# Nanobody design against a Bacteroidota potassium transporter peripheral membrane component

Target sequence (possibly a single domain): MAGTDAEVIEFTVPPDARITRGTLRSMDFPKDAIVGGGTREGVPFIATGDTIIKAGDKVVVFTLPTAYDRLTKLFT

Starting nanobody, numbered sequentially rather than by an antibody scheme: QVQLQESGGGLVQAGGSLRLSCAASGSVRVILYAGWYRQAPGKQRELLASILVGGSTNYADSVKDRFTISRDNAKNTVYLQINSLKPEDTAVYYCNSFILTPGGKVDQYWGQGTQVTVSS

This is the structural model for those sequences.
């Protein structure tokens, strides 16, 4: 098992998560992770720097395990 | 699916100690975050301590000298050691976790709570 392999992970966004507090561009995202998009109430979207994530969104992230802590802080 | 089970609560005299456990069972690949909260009757739920998969910990100022969070990844269990207990520590203690499952999904889970009662 390679501990540096990139993965696709889907986060369900809880209420009041840090990531909901502004645009993706305004977040200090780890360099080891990229938000690709997600679904909101079943409707898919592609993320851009102007996207604002909302509670209840399912957000798809391409990430290395080295980013897990910083990602978790944004989604909690 | 995934379930969290708290244990270790009970009745203890002031000055005593307890170790609370939060065992995660089911389809657990990684516990990304675990937090211990408490709620006393008529009060808002408060975060006491948290731990990330990378080992970073955080503590509320009110408990930082008396409480210690730790984790045992092999057992999928998170612990809260609570020392020098005071009557004002009486509350239901809850475990909260964000867990990555084998299907690549991260969701939030809560335990049912364990009662801690500190008598003077």

All structures and binding effects here were computed and would need confirming by experiment.

## Trial 1

The nanobody's Leu52 (CDR2) was changed to Pro, and Phe98 and Leu100 (CDR3) to Tyr and Thr. On the target, Leu52 had touched Asp69, Thr72 and Lys73; Phe98, Pro14 and Thr76; and Leu100, Ile9. The predicted result was much weaker binding than the starting design, which remained the parent. No reliable pose emerged, and no individual change could be blamed.

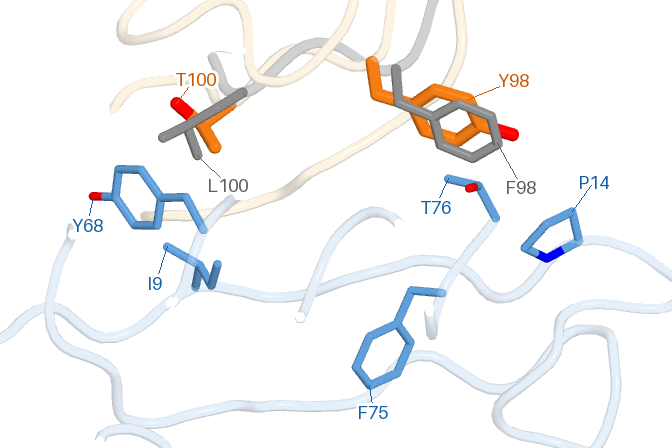
Phe98 to Tyr and Leu100 to Thr near target Ile9, Pro14 and Thr76, with old side chains gray, new ones orange and target residues blue. Here and below, any dashes link polar atoms that lie close in one sampled model; the description keeps to bonds found in a majority of the models.

## Trial 2

CDR3 Lys105, which grazed target Glu10, was changed to Asn. This variant was expected to bind far less tightly than the parent and was dropped. Its placement was uncertain. Losing a positive charge near Glu10 may have mattered, but so slight a contact hardly explained the effect.

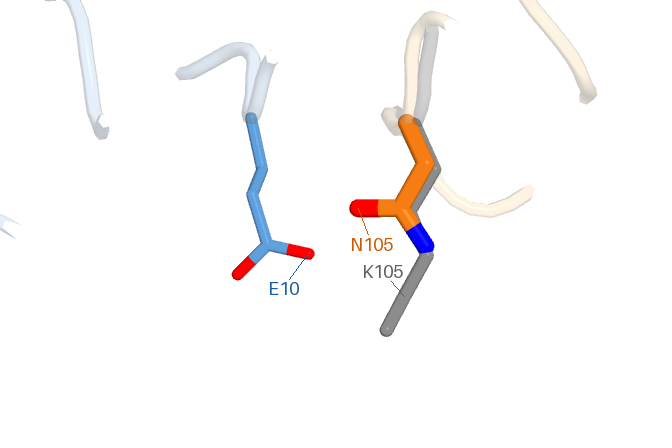
Lys105 to Asn beside target Glu10, with the variant overlaid on the parent's pose.

## Trial 3

The changes were Leu32 to Met (CDR1), Gly54 to Asn (CDR2) and Leu100 to Asp. Leu32 had rested against target Phe11 and Tyr68, Gly54's backbone had hydrogen-bonded to target Asp69, and Leu100 had met target Ile9. Predicted binding fell sharply, so the parent stayed. No dependable pose was found. A carboxylate beside nonpolar Ile9 was one plausible cause.

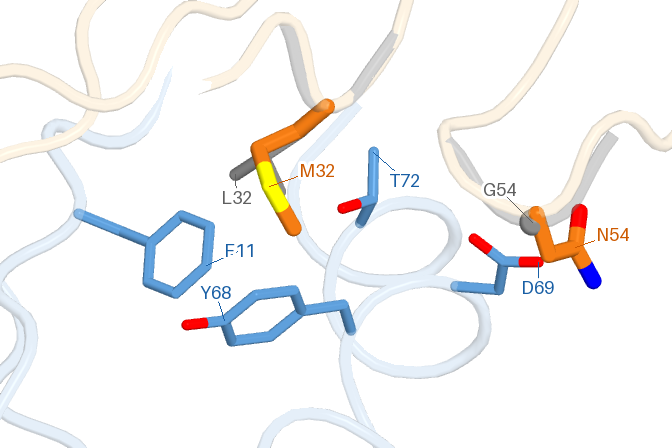
Leu32 to Met and Gly54 to Asn near target Phe11, Tyr68 and Asp69, overlaid on the parent's pose.

## Trial 4

Phe98, lying against target Pro14 and Thr76, was changed to Trp. The prediction was much stronger binding, and this variant became the parent. Trp98 touched the same residues, so its larger ring probably covered their nonpolar surfaces more fully.

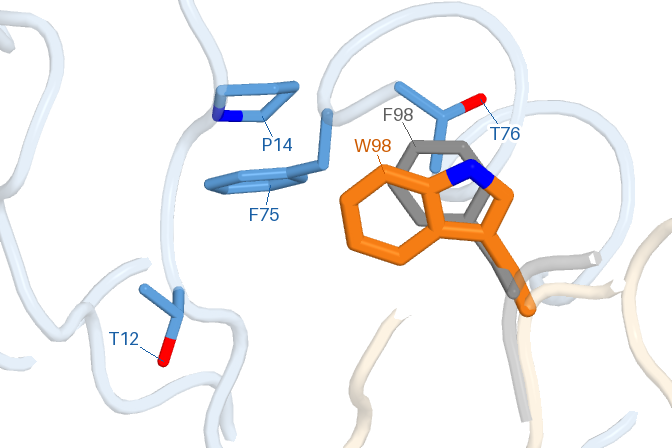
Phe98 to Trp near target Pro14 and Thr76.

## Trial 5

Gly54, whose backbone bonded to target Asp69, was changed to Ser. The variant was expected to bind about as tightly as the parent and was not kept. Ser54 retained the backbone bond and added a side-chain hydrogen bond to Asp69, which perhaps only replaced bonds to water.

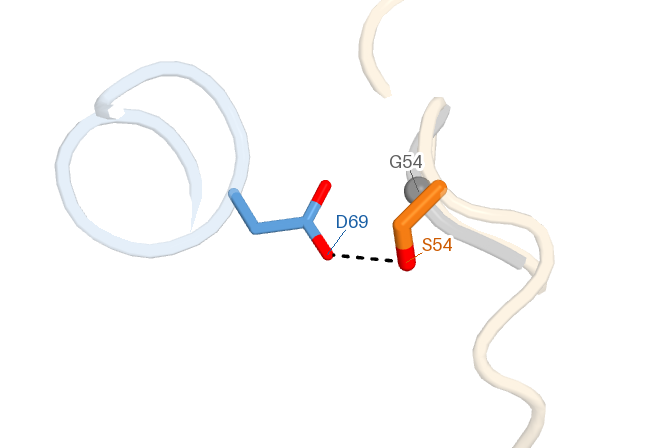
Gly54 to Ser beside target Asp69.

## Trial 6

The changes were Val30 to Ile (CDR1), Gly54 to Lys and Trp98 to Leu. The old residues had, respectively, brushed target Tyr68, bonded to Asp69, and covered Pro14 and Thr76. Modelled binding improved, and all three changes were carried forward.

Ile30 now packed against target Tyr68, Lys54 lay along Asp69 while keeping the backbone bond, and Leu98 met Phe75 and Thr76. Nanobody Leu32 also reached target Thr72, Tyr33 reached Thr76, and Val53's backbone bonded to Asp69. A closer fit along the target's helix seemed likely, though no single change could be credited.

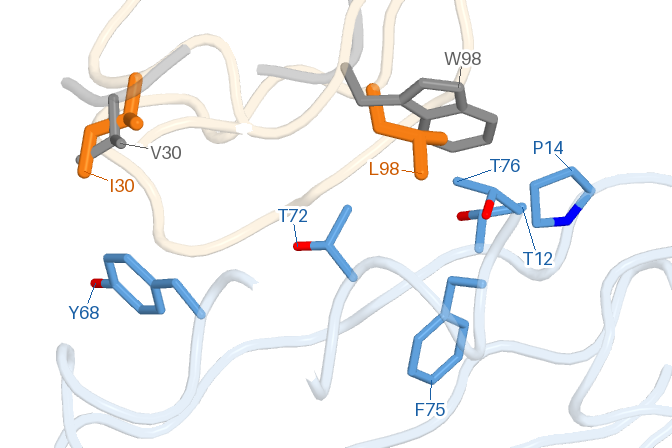
Trp98 to Leu and Val30 to Ile near target Pro14, Tyr68, Phe75 and Thr76.

## Trial 7

The changes were Ile30 to Trp and Tyr33 to Ser in CDR1, with Val106 to His and Asp107 to Asn in CDR3. Ile30 had touched target Tyr68, and Tyr33 target Thr76. Val106 had paired backbones with target Glu10 and Thr12 and touched Phe11, while Asp107 hydrogen-bonded to Thr12. Binding was predicted to weaken greatly, and the parent stayed. No trustworthy pose remained, possibly because helix and strand contacts were disturbed together.

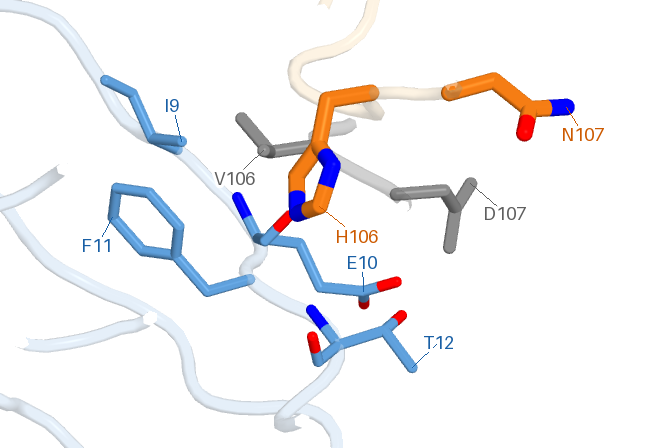
Val106 to His and Asp107 to Asn near target Glu10, Phe11 and Thr12.

## Trial 8

The changes were Leu32 to Met, Leu98 to Val, Val106 to Leu and Gln108 to Lys (CDR3). On the target, Leu32 had touched Phe11, Tyr68 and Thr72; Leu98, Phe75 and Thr76; Val106, the Glu10–Thr12 strand; and Gln108, Pro14. The variant was expected to bind much less tightly and was discarded. Its pose was unresolved, and the combination hinted that preserving hydrophobicity at 32, 98 and 106 was not enough.

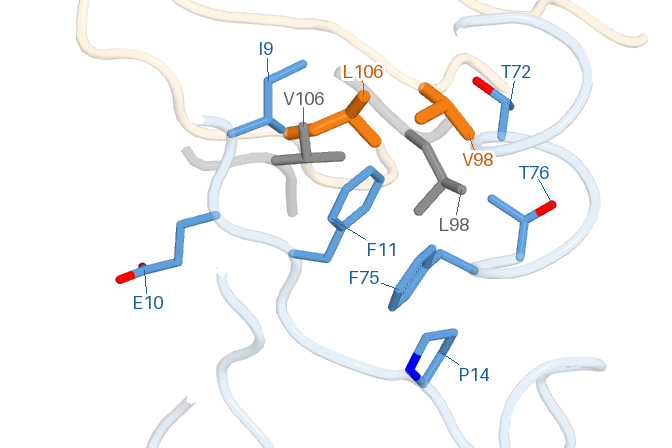
Val106 to Leu and Leu98 to Val near target Phe11, Phe75 and Thr76.

## Trial 9

Leu98, packed against target Phe75 and Thr76, was changed to Lys. Computed binding dropped steeply, so Leu stayed. Lys98 kept only Thr76, and nanobody Leu32, Tyr33 and Gln108 lost target Thr72, Thr76 and Pro14, respectively. A charge probably suited this largely nonpolar patch poorly.

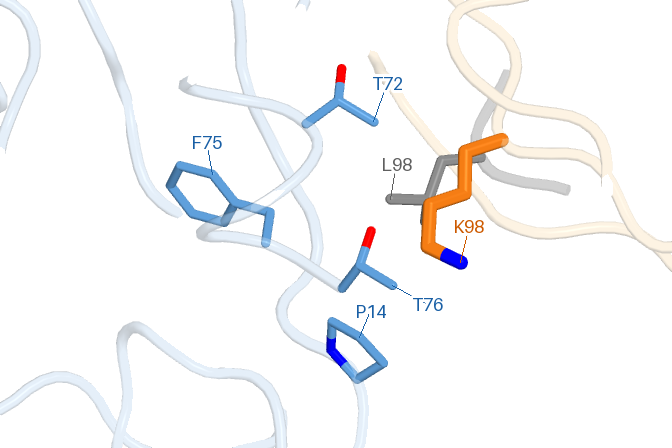
Leu98 to Lys near target Phe75 and Thr76.

## Trial 10

Lys54, which lay along target Asp69 and bonded to it through the backbone, was changed to Leu. The prediction was far weaker binding, and Lys was retained. The nanobody took a different pose, with Leu54 against target Glu10. Since uncharged Gly and Ser had supported the original pose, a branched, greasy side chain beside Asp69 may have mattered as well as the lost charge.

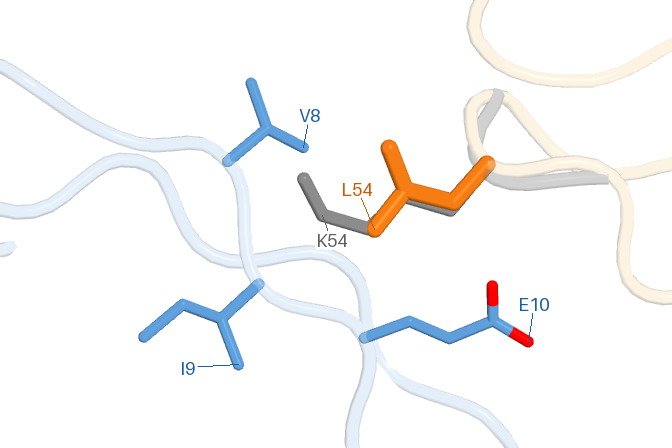
Lys54 to Leu near target Val8, Ile9 and Glu10, with the parent overlaid on the new pose.

## Trial 11

Leu98, in contact with target Phe75 and Thr76, was changed to Asp. This variant was expected to bind far less tightly and was rejected. Asp98 hydrogen-bonded to Thr76 but left Phe75. Nanobody Tyr33 gained target Thr72, while Leu32 lost Phe11 and Thr72, and Gln108 lost Pro14. The site apparently disfavored either charge.

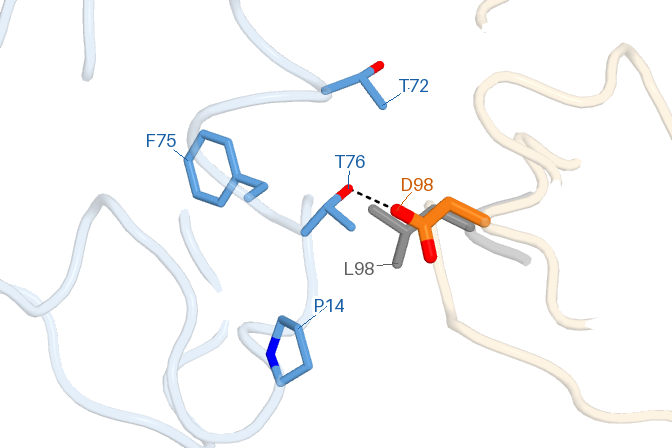
Leu98 to Asp near target Phe75 and Thr76.

## Trial 12

The changes were Leu32 to Phe, Tyr33 to Phe, Leu52 to Tyr and Val53 to Leu (CDR2). Together, the old residues had covered target Phe11 and the helix face of Tyr68, Asp69, Thr72, Lys73 and Thr76. Predicted binding declined, and the parent stayed.

Phe32 and Leu53 kept their contacts, Phe33 added target Thr72, and Val106 gained target Ile9. However, Tyr52 lost target Asp69, and Leu98 lost target Phe75. The added bulk may have shifted the fit against the helix.

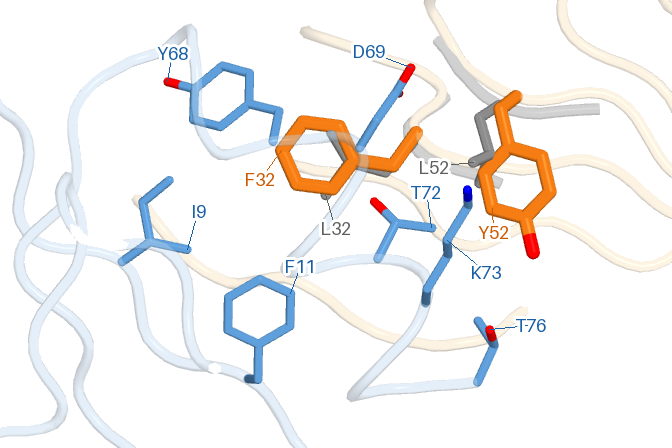
Leu32 to Phe and Leu52 to Tyr near target Phe11, Tyr68, Asp69, Thr72 and Lys73.

## Trial 13

Tyr33, resting on target Thr76, was changed to Trp. Binding was predicted to weaken, so Tyr stayed. Trp33 added target Thr72, and nanobody Arg29 gained a hydrogen bond to target Tyr68. Meanwhile Ile30, Leu32 and Gln108 lost target Tyr68, Thr72 and Pro14, respectively, suggesting that the larger ring displaced its neighbors.

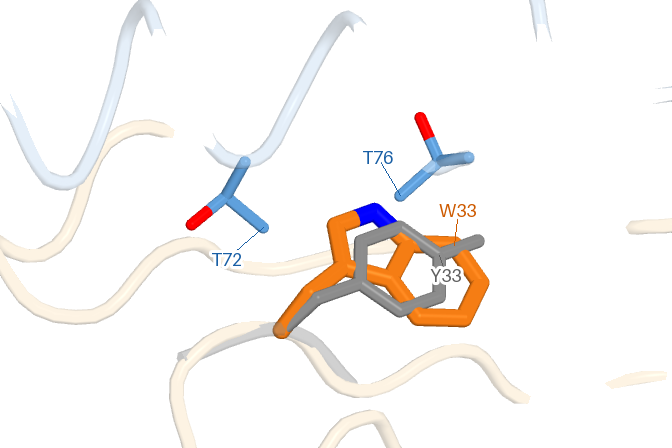
Tyr33 to Trp near target Thr72 and Thr76.

## Trial 14

The changes were Val28 to Ile (CDR1), Val53 to Leu, Gly104 to Asn (CDR3) and Gln108 to Met. Val28 had made no lasting contact. On the target, Val53 had engaged Tyr68 and Asp69, Gly104 the Glu10 backbone, and Gln108 Pro14. The variant was expected to bind more tightly and became the parent.

Asn104 kept the backbone pairing, hydrogen-bonded to target Glu7 and the Val8 backbone, and packed against Ile9. The other changed positions kept their contact patterns. Nanobody Tyr33 gained target Thr72, while Leu32 lost Phe11 and Thr72, and Leu98 lost Phe75. Asn104's hold on the strand was a plausible contributor, but was never tested alone.

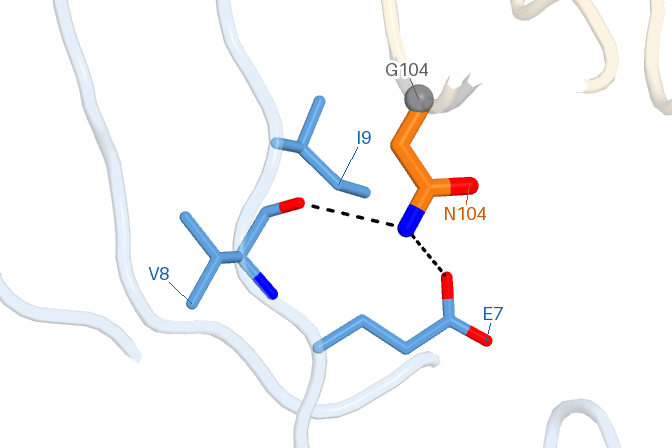
Gly104 to Asn near target Glu7, Val8 and Ile9.

## Trial 15

CDR1 Arg29, salt-bridged to target Glu7, was changed to Leu. Modelled binding decreased, and Arg stayed. Leu29 found no stable partner. Nanobody Leu98 regained target Phe75, but Ile30 lost Tyr68, Leu100 lost Ile9, and Lys54 lost its backbone bond to Asp69. The salt bridge probably helped position the surrounding loops.

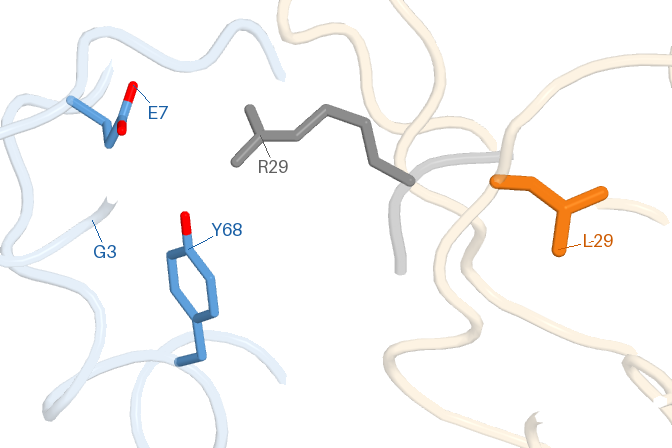
Arg29 to Leu near target Glu7 and Tyr68.

## Trial 16

The changes were Ile30 to Val, Tyr33 to Arg, Asn104 to Tyr and Val106 to Tyr. Ile30 and Tyr33 had touched the target's helix, and Asn104 and Val106 its Glu7–Thr12 strand. The prediction was much weaker binding, and none was kept.

Val30 still touched target Tyr68, and Arg33 met Thr72 and hydrogen-bonded to Thr76. Tyr104 touched target Val8 but lost the side-chain hydrogen bonds. Tyr106 touched target Glu10, Phe11 and Thr76 and bonded to Thr12's backbone, but lost the backbone pairing. Asp107 and Met108 lost target Thr12 and Pro14. The large rings may have pried CDR3 from the strand.

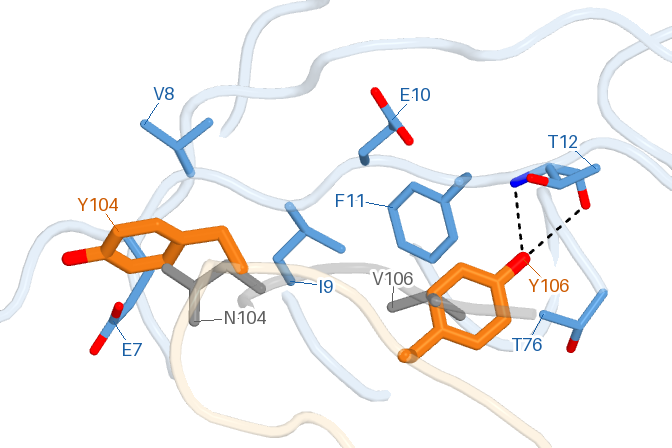
Val106 to Tyr and Asn104 to Tyr along target residues Glu7 to Thr12.

## Trial 17

Leu32, packed against target Tyr68, was changed to Gln. The variant was expected to bind less tightly and was dropped. Gln32 only skimmed target Phe11, Tyr68 and Thr72, probably because a polar amide suited these aromatic surroundings poorly.

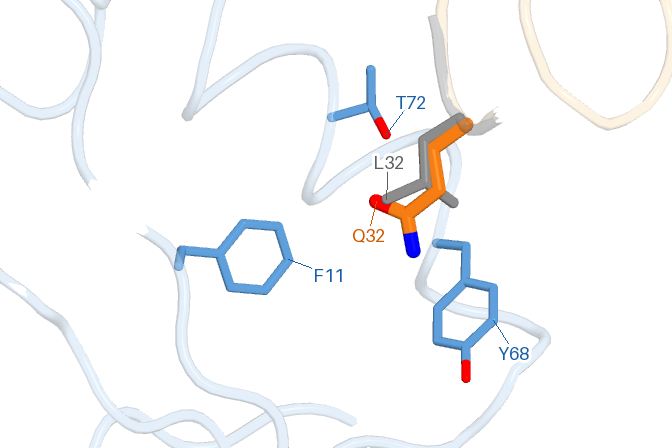
Leu32 to Gln near target Phe11, Tyr68 and Thr72.

## Trial 18

The changes were Ile30 to Met, Leu52 to Thr and Asp107 to Ser. On the target, Ile30 had touched Tyr68; Leu52, Asp69, Thr72 and Lys73; and Asp107, Thr12. Predicted binding fell greatly, and the parent stayed. In an altered pose, Met30 and Thr52 made no consistent contact, and Ser107 only grazed target Glu10. Several anchors had probably gone at once.

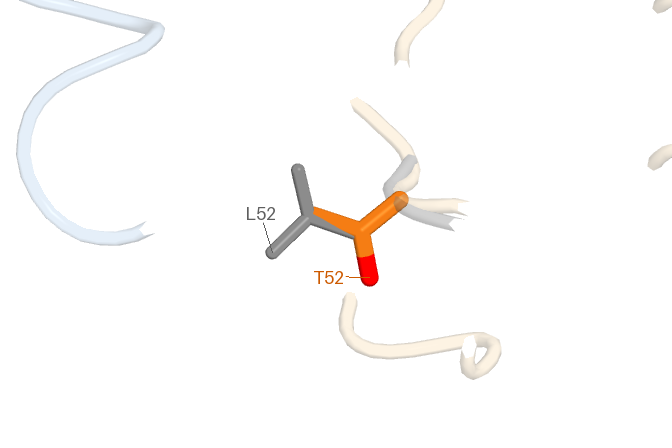
Leu52 to Thr, with the parent overlaid on the new pose and no target residue close enough to show.

## Final design and target preferences

The best design came from trial 14: QVQLQESGGGLVQAGGSLRLSCAASGSIRIILYAGWYRQAPGKQRELLASILLKGSTNYADSVKDRFTISRDNAKNTVYLQINSLKPEDTAVYYCNSLILTPGNKVDMYWGQGTQVTVSS

It carried Ile28, Ile30, Leu53, Lys54, Leu98, Asn104 and Met108. Its interface was modelled with confidence, and it was predicted to bind far more strongly than the starting nanobody.

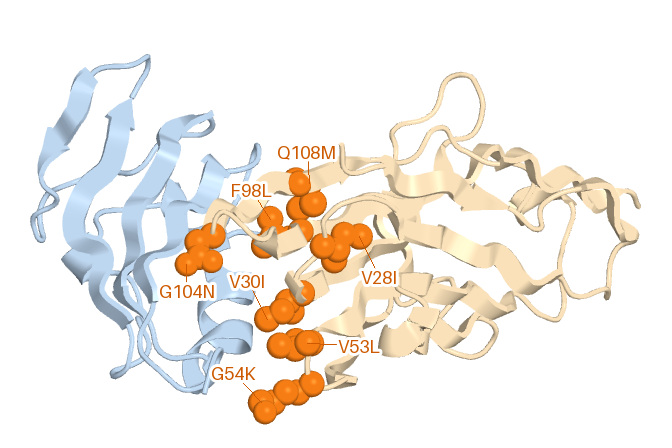
The final complex, with the target pale blue, the nanobody pale orange and side chains differing from the start as orange spheres.

Along the target's Glu7–Thr12 strand, the predictions favored CDR3 backbone pairing through compact Asn104 and Val106, with Asp107 bonding to Thr12 and Arg29 salt-bridging to Glu7. Nanobody Leu100 covered target Ile9 and Tyr68, and Met108 covered Pro14.

On the helix, they favored nonpolar packing: nanobody Ile30, Leu32 and Leu53 against target Tyr68, and Tyr33, Leu52 and Leu98 around target Thr72. The backbones of nanobody residues 53 and 54 bonded to target Asp69, with Gly, Ser or Lys tolerated at 54. At 98, Trp was favored over Phe, while Leu arrived only alongside other changes.

Single changes argued against a charge at nanobody position 98, Leu at 29 or 54, Gln at 32, Trp at 33 and Asn at 105. Bulky residues at 104 and 106 were disfavored only in combinations, making that advice less certain.